# A nanobody against a DUF771 domain, mutation by mutation

A proline, set in a loop between two tyrosines, marked the centre of the binding site on this DUF771 domain-containing protein from Carnobacteriaceae. Helices bearing aromatic and acidic side chains surrounded it, and the binder was a nanobody (VHH) of 112 residues. All structures and outcomes here came from computation, not from an assay.

Target sequence: MQTLDIQVQVPEDHVLIKRTELDELKNNDLTGKVWEMKDLSQATRRSADWLKEYILYPYRSDLEAFVKYPRGKGDRWKFGAKQMSRWLEDHLEEVM

Starting nanobody: EVQLVESGGGLVQAGGSLRLSCVASGIILGDDLNAWYRQPPGNERDWVATIYGGKLSYADSVKGRFTVSRDNAKNTLYLQMNSLEPEDTATYYCWDSKRRIWGQGTLVTVSS

Modelled complex:
């Protein structure tokens, strides 16, 4: 078997990462994903009742653009995952 | 010491009005999320109204009858309650989200 050795420069605005690390970053991208209440509870470590009482209803004016509030029996909470995650980062002190 | 102190509760006839006050000390309310909650006798505490950076929100049961406001010069949160009903009977609590503190509560009793 014959091999060829070459030198390749990495531009200053680029980095080398493993394929598995790139795939992990893509999998963590929340764009277009929808959370349900269990996802929000897991992300915040707060119960659904706590989240409703202290976050979801009091902050409705912020959240209603990307949160679907149940309108009646059988209707479920839905959250734009990326927007909700961003909001949580901006309000971490209130959630923790 | 940081605290919230409610006042203005009392006994009122159905259809009447009350104005509750919540004076903050040791903190400046500013643009914090401040809210009123109420706990009816024998029940859990329920959200009533929120003021947050000039935005106002209300529970459906009080919308159109209650008005929340804040006077930053007096560091005071208000709840104007009009057209009171017996179902509005509760202990009302002031809440500051940034500090996660409650006031001691003020009792509102609405007689039929």

Numbering runs sequentially along each chain rather than following an antibody scheme. Initially, the binder's Leu33, Trp47 and Thr50 met the target's Tyr57–Pro58–Tyr59 loop, while binder Tyr52 and Lys55 engaged target Asp62. The third binding loop, CDR3, reached target Tyr54, Tyr59 and the chain's end. A script chose the mutations, and each mutant was built on and compared with the template, the best design up to that point.

## Mutant 1: CDR1 and CDR3

Asn34→Leu + Ser97→Ala raised predicted affinity. Binder position 34 made no stable contact with either side chain. Removing the hydroxyl at 97 cost a hydrogen bond to target Tyr59, which alanine only grazed. Binder Trp95 gained packing against target Pro58, while binder Arg100 stopped packing against target Met96. The hydrogen bond was apparently dispensable, and this mutant became the template.

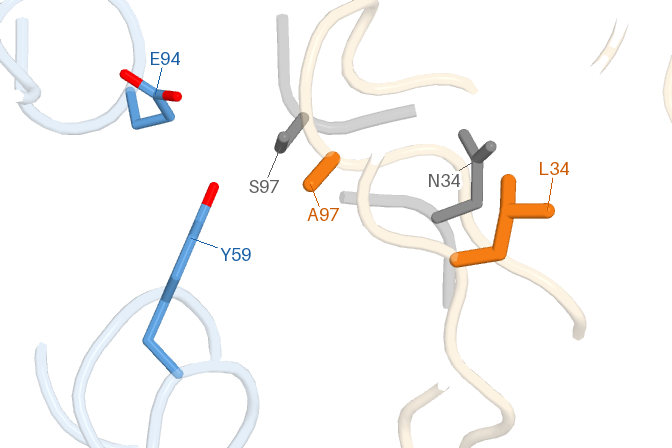
Ser97→Ala and Asn34→Leu with target Tyr59 and Glu94, showing old side chains in gray, new ones in orange and target residues in blue. In every panel, a dashed line is a polar contact in that particular model; the description keeps to bonds found in a majority of the models.

## Mutant 2: CDR2

With Tyr52→Arg + Gly54→Asp, predicted affinity was higher. The binder's tyrosine had rested against target Tyr59 and Asp62. Arginine kept the Tyr59 contact and formed a salt bridge with Asp62, plausibly because its long, positively charged side chain suits an aromatic ring beside an acid. Binder Asp54, like the glycine, made no lasting contact. Both mutations were carried forward.

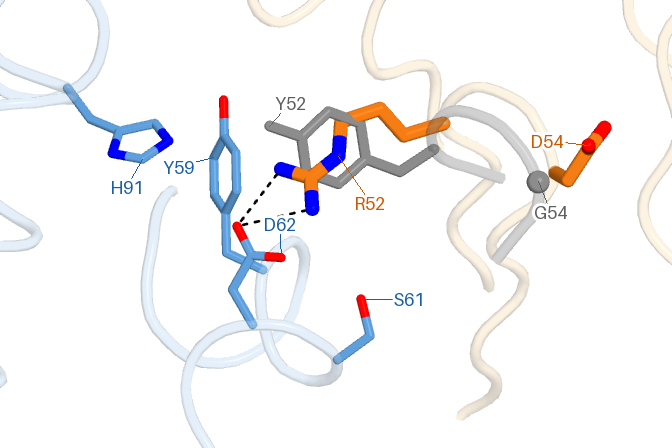
Tyr52→Arg and Gly54→Asp with target Tyr59, Ser61, Asp62 and His91.

## Mutant 3: CDR1 and CDR3

Asp32→Gly + Trp95→Ile + Arg100→Lys gave higher predicted affinity. Binder position 32 stayed out of contact, and Ile95 gave up tryptophan's packing on target Tyr54 and Pro58, merely brushing Glu53. Binder Arg100 had hydrogen-bonded to the backbone of target Glu93 and Glu94, near the like-charged Arg46; lysine instead lay against target Trp50 and Tyr54.

Binder Ala97 now reached target Pro58, and binder Lys98 formed a salt bridge with target Glu94, although some contacts elsewhere were lost. Shedding the bulky indole may have let CDR3 settle differently. This became the template.

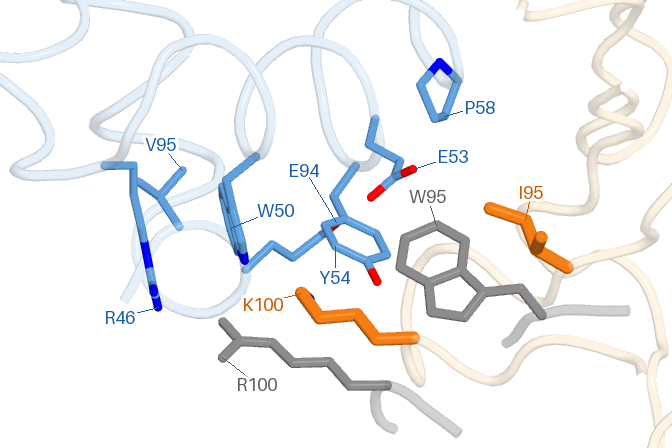
Arg100→Lys and Trp95→Ile with target Arg46, Trp50, Glu53, Tyr54, Pro58 and Glu94.

## Mutant 4: CDR1 and CDR2

Predicted affinity was lower for Leu33→Arg + Arg52→Phe + Tyr58→Ala. Binder Arg33 kept leucine's packing on target Pro58 and Tyr59, adding a backbone hydrogen bond and a salt bridge to target Asp62. However, binder Phe52 and Ala58 made no stable contacts, and binder Lys98 lost its salt bridge. Reaching Asp62 from CDR1 apparently did not compensate, and the template stayed.

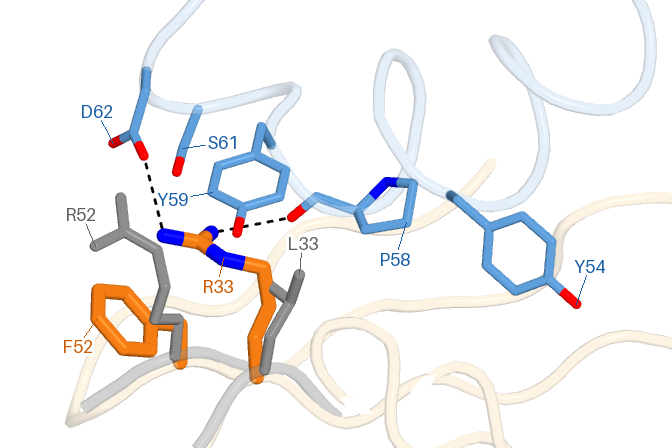
Leu33→Arg and Arg52→Phe with target Pro58, Tyr59 and Asp62.

## Mutant 5: CDR3

Lys98→Leu + Lys100→Met made predicted affinity much lower, and no reliable binding mode emerged. The binder's lysines had paired with target Glu94 and lain against target Trp50 and Tyr54. Their replacements kept hydrocarbon bulk but no charge, suggesting that nonpolar contact alone was insufficient here.

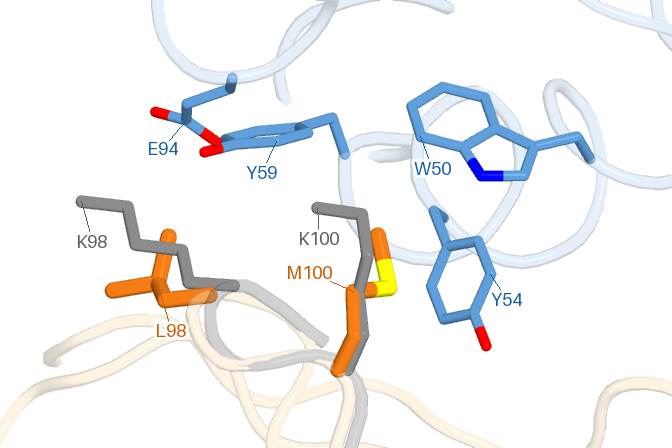
Lys100→Met and Lys98→Leu laid onto the template's pose, with target Trp50, Tyr54 and Glu94.

## Mutant 6: CDR2 and CDR3

For Thr50→Ser + Lys100→Tyr, predicted affinity was far lower. Binder Thr50 had hydrogen-bonded to the backbone of target Tyr57 and touched Pro58. The nanobody now docked differently, with its Ser50 grazing target Leu92. Binder Tyr100 left target Trp50 and Tyr54 for Trp35, Ala43 and Leu88, with a hydrogen bond to Ser85. The ring had found nonpolar partners, but the original contacts were forfeited.

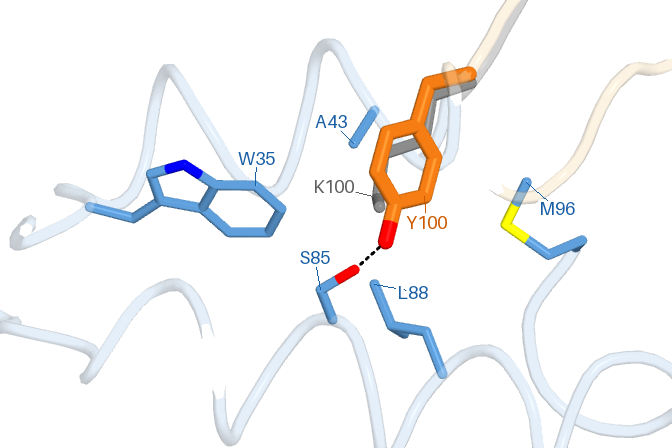
Lys100→Tyr with target Trp35, Ala43, Ser85 and Leu88, the template laid onto the mutant's pose.

## Mutant 7: CDR2 and CDR3

Arg52→Glu + Tyr58→His + Lys98→Gln sharply lowered predicted affinity and left the pose uncertain. Binder Tyr58 had only skimmed target Arg60, whereas the other two residues had formed salt bridges with target Asp62 and Glu94. Reversing one charge and removing the other probably made a poor match for these acids.

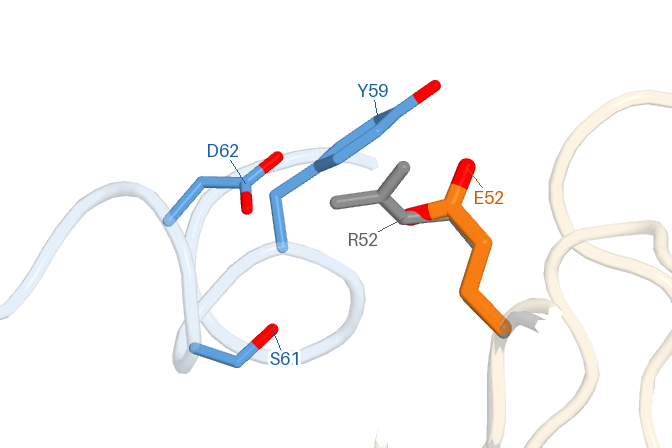
Arg52→Glu laid onto the template's pose, with target Tyr59, Ser61 and Asp62.

## Mutant 8: CDR2 and CDR3

Thr50→Met + Lys55→Arg + Lys100→Leu had much lower predicted affinity, with no dependable complex. Binder Arg55 preserved the charge that had paired with target Asp62. Methionine, however, lacked threonine's hydroxyl for bonding to the target loop, and leucine removed the charge beside target Trp50 and Tyr54. Either loss could have mattered.

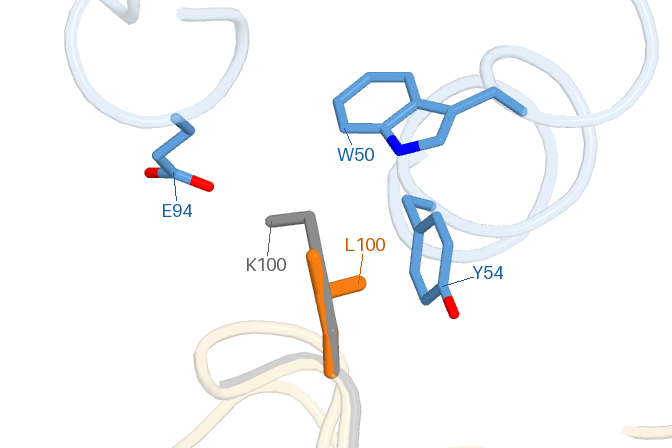
Lys100→Leu laid onto the template's pose, with target Trp50, Tyr54 and Glu94.

## Mutant 9: CDR2 and CDR3

Predicted affinity fell with Thr50→Leu + Lys100→Trp. The nanobody shifted, its Leu50 leaving the proline loop for target Leu92 and Glu93. Binder Trp100 nestled among target Trp35, Ala43, Leu88, Leu92 and Met96 and hydrogen-bonded to Ser85. As in mutant 6, extensive packing on another surface did not seem to replace the original fit.

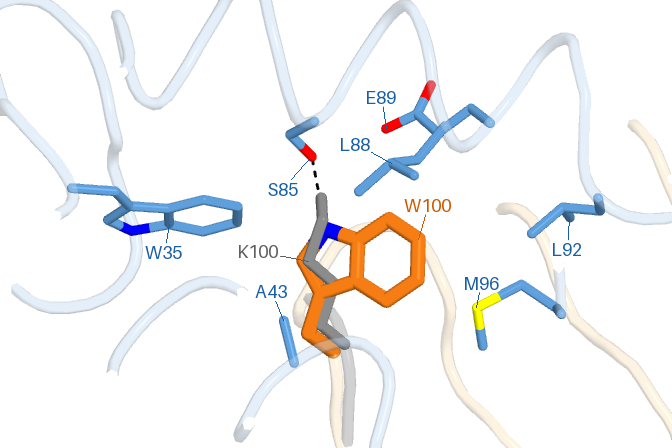
Lys100→Trp with target Trp35, Ser85, Leu88, Leu92 and Met96, the template laid onto the mutant's pose.

## Mutant 10: CDR3

Ile95→Ser + Lys98→Trp lowered predicted affinity. Binder Ser95 lost isoleucine's faint contact with target Glu53. Binder Trp98 still touched target Glu94 and added a hydrogen bond to Tyr59, but a neutral indole cannot form a salt bridge. Losing that charge pair was a plausible cause.

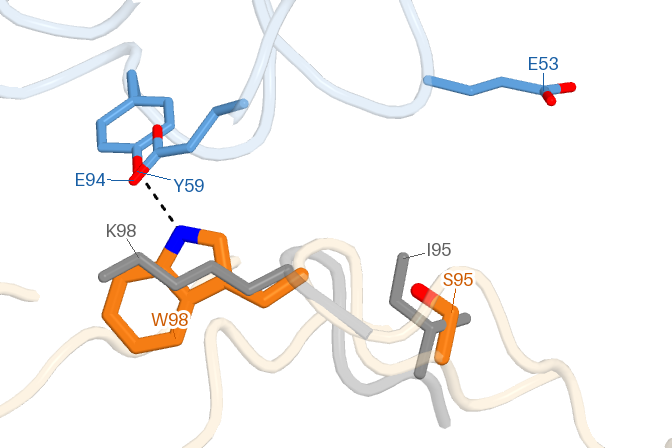
Lys98→Trp and Ile95→Ser with target Glu53, Tyr59 and Glu94.

## Mutant 11: CDR3

The pair Ala97→Leu + Lys100→Arg gave lower predicted affinity. Binder Leu97 added target Tyr54 to alanine's contact with Pro58, while binder Leu33 lost its own Pro58 contact. Binder Arg100 stayed against target Trp50 and Tyr54 and bonded to the backbone of Glu94 and Met96, but approached the positive Arg46. Crowding around the proline or charge repulsion may have offset the gains.

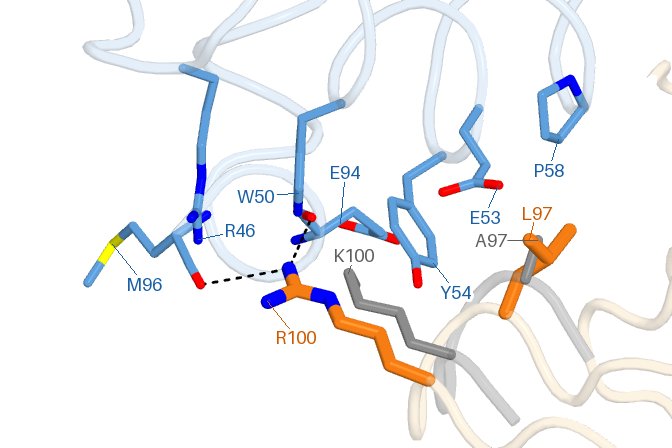
Lys100→Arg and Ala97→Leu with target Arg46, Trp50, Tyr54, Pro58, Glu94 and Met96.

## Mutant 12: CDR3

With Ala97→Arg + Lys98→Arg, predicted affinity dropped steeply and the binder could not be placed with confidence. Binder Arg98 retained the charge that had paired with target Glu94. The more drastic change was at 97, where a long, charged side chain may not have fitted alanine's space against target Pro58.

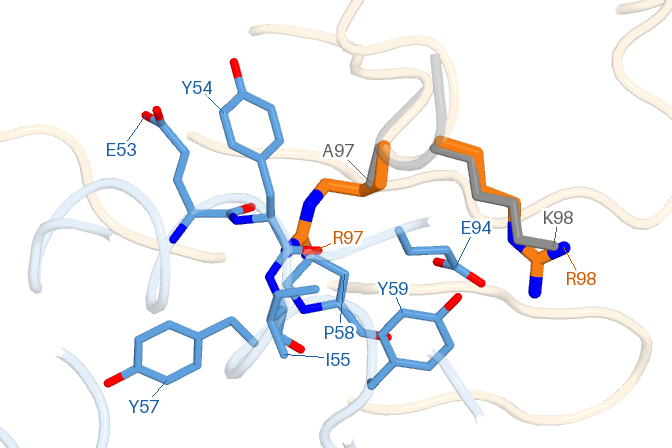
Ala97→Arg and Lys98→Arg laid onto the template's pose, with target Tyr54, Pro58, Tyr59 and Glu94.

## Mutant 13: CDR2

Arg52→Gln + Lys55→Leu left predicted affinity far lower and the docking unresolved. Both original binder residues had formed salt bridges with target Asp62. Neutralizing them together probably deprived CDR2 of its hold on that acid.

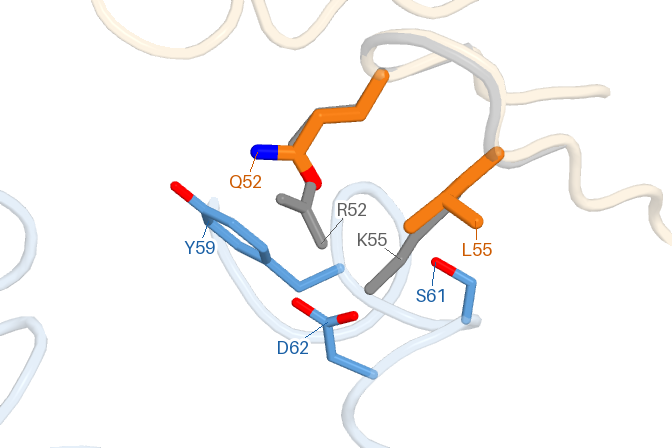
Lys55→Leu and Arg52→Gln laid onto the template's pose, with target Tyr59, Ser61 and Asp62.

## Mutant 14: CDR2 and CDR3

Predicted affinity was much lower for Ser57→Asn + Tyr58→Gly + Lys98→Asn. Binder Asn57 skimmed target Arg60 and Ser61 as serine had, and Gly58 lost tyrosine's marginal contact. Binder Asn98 offered target Glu94 a hydrogen bond in place of packing and a salt bridge. That exchange may have been costly, though glycine could also have loosened the binder's backbone.

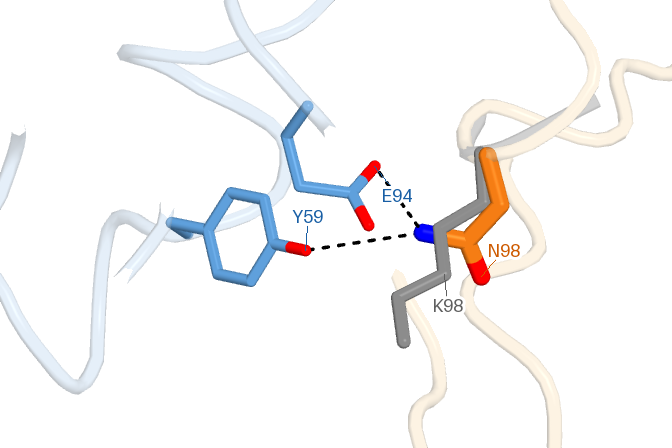
Lys98→Asn with target Tyr59 and Glu94.

## Mutant 15: CDR2 and CDR3

Arg52→Tyr + Ile95→Trp + Lys100→Arg greatly reduced predicted affinity and yielded no trustworthy pose. It removed binder Arg52's salt bridge to target Asp62 and returned bulk to position 95. Yet all three residues had been present in the starting design, so the contacts did not explain so large a drop.

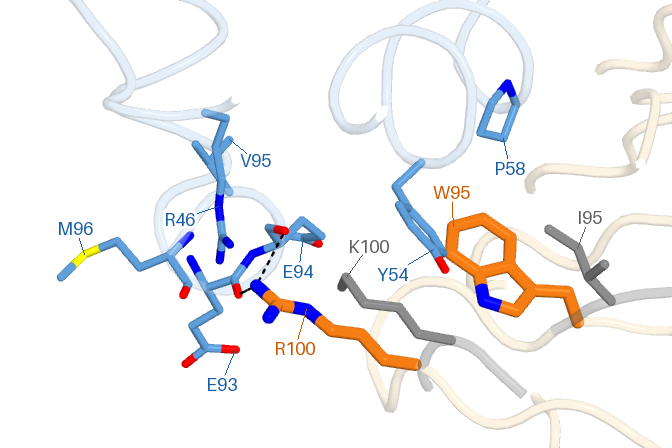
Lys100→Arg and Ile95→Trp with target Arg46, Tyr54, Pro58, Glu93 and Glu94.

## Mutant 16: CDR2 and CDR3

Ser57→His + Lys100→Tyr brought far lower predicted affinity, without a convincing binding mode. Binder Ser57 had been peripheral, making position 100 the likelier cause. A rigid, neutral ring seemed a poor substitute for flexible, charged lysine against target Trp50 and Tyr54.

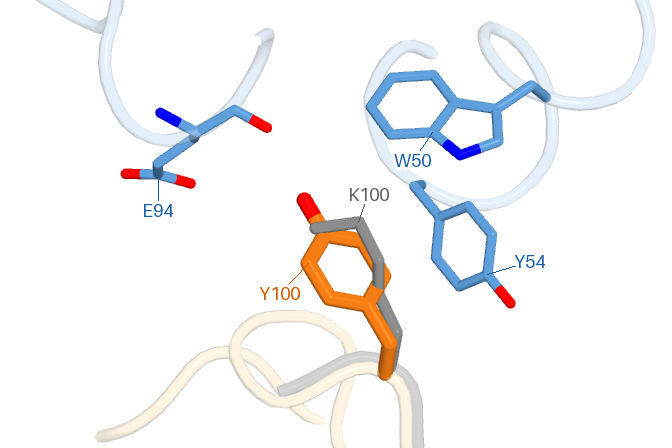
Lys100→Tyr laid onto the template's pose, with target Trp50, Tyr54 and Glu94.

## Mutant 17: CDR2

For Thr50→Asn + Arg52→Glu + Ser57→Ile, predicted affinity was much lower. Binder Asn50 hydrogen-bonded to the backbone of target Tyr57 and Pro58, and binder Ile57 gained packing on target Arg60 and Ser61. Binder Glu52, however, only brushed target Tyr59, and the salt bridges from binder positions 52, 55 and 98 all vanished. Repulsion between Glu52 and target Asp62 may have unsettled the wider interface.

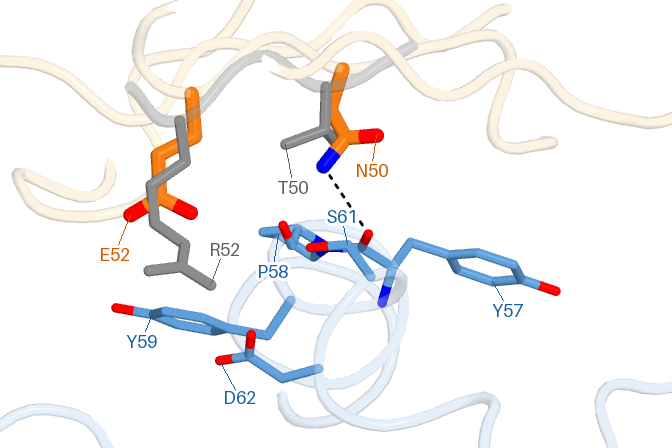
Thr50→Asn and Arg52→Glu with target Tyr57, Pro58, Tyr59 and Asp62.

## Mutant 18: CDR2 and CDR3

Arg52→Lys + Lys100→Thr lowered predicted affinity substantially, and the pose was undetermined. Binder Lys52 kept a charge for target Asp62 but lacked arginine's flat guanidinium group. Binder Thr100 had neither lysine's charge nor its reach toward target Trp50 and Tyr54. The two effects could not be separated.

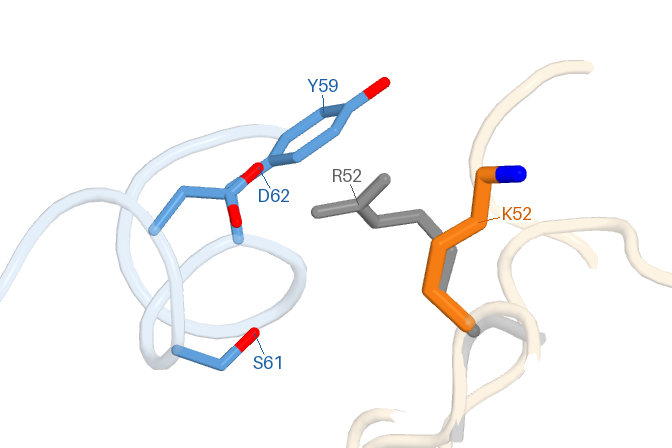
Arg52→Lys laid onto the template's pose, with target Tyr59, Ser61 and Asp62.

## Mutant 19: CDR1 and CDR3

Leu33→Gly + Lys98→Arg + Lys100→Arg gave higher predicted affinity. Binder Gly33 traded leucine's packing for a hydrogen bond from its backbone to target Tyr59. Binder Arg98 formed salt bridges with both target Glu93 and Glu94, where lysine had reached only Glu94. Binder Arg100 stayed against target Trp50 and Tyr54 and bonded to the Glu94 backbone, despite nearby Arg46. Binder Lys55 lost its salt bridge.

These arginines had appeared separately in mutants 11 and 12, alongside larger residues at 97. Their effect therefore seemed to depend on their neighbours. All three mutations were kept.

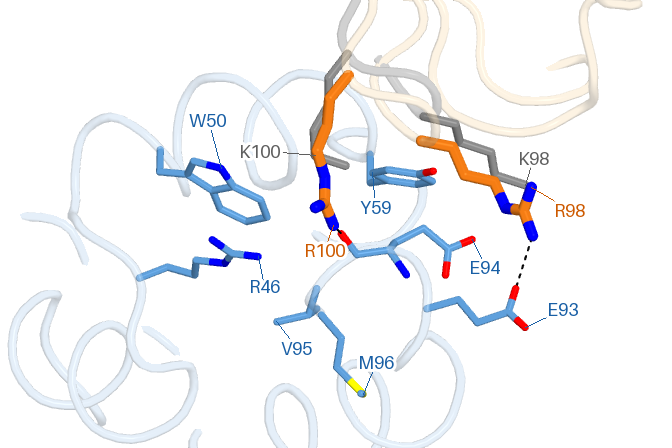
Lys100→Arg and Lys98→Arg with target Arg46, Trp50, Glu93 and Glu94.

## The resulting design

Mutant 19 was the best overall, with a confidently modelled interface and far higher predicted affinity than the starting nanobody.

Final nanobody: EVQLVESGGGLVQAGGSLRLSCVASGIILGDGGLAWYRQPPGNERDWVATIRGDKLSYADSVKGRFTVSRDNAKNTLYLQMNSLEPEDTATYYCIDARRRIWGQGTLVTVSS

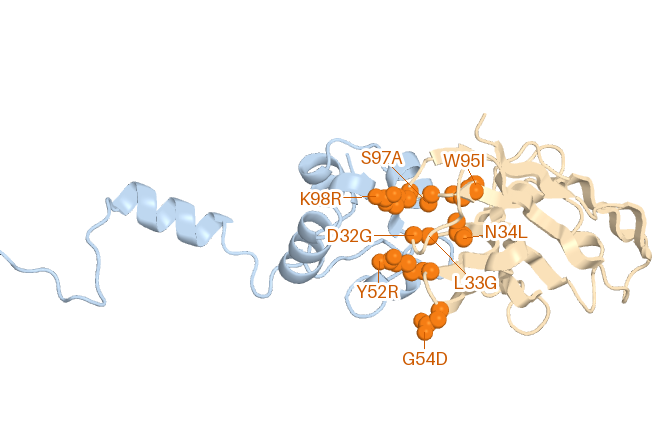
The whole final complex, with the target pale blue, the binder pale orange and side chains that differ from the start as orange spheres.

## What the target asked of a binder

Every mutant combined mutations, so preferences at single positions remained inferences.

The predictions favored positive charge on both sides of the proline loop. Binder Arg52 paired with target Asp62 while touching Tyr59 and hydrogen-bonding to His91, and binder Arg98 spanned target Glu93 and Glu94. Binder position 100 suited a long cation, lysine or arginine, against target Trp50 and Tyr54.

Around the loop, they favored modest side chains: binder Thr50 at the backbone of target Tyr57, Ala97 against target Pro58 and Tyr54, Gly33 beside target Tyr59, and Ile95 against target Tyr54. The unmutated framework completed the interface, with binder Tyr37, Arg45 and Trp102 around target Glu53, and binder Trp47 against target Tyr57 and Arg60.

They disfavored mutants that replaced binder Arg52 or Thr50, neutralized position 98 or 100, or enlarged Ala97. Acids at 52 and aromatics at 100 were recurring choices to avoid. Extra packing did not raise predicted affinity when it came at the expense of the charge pairs or the original pose.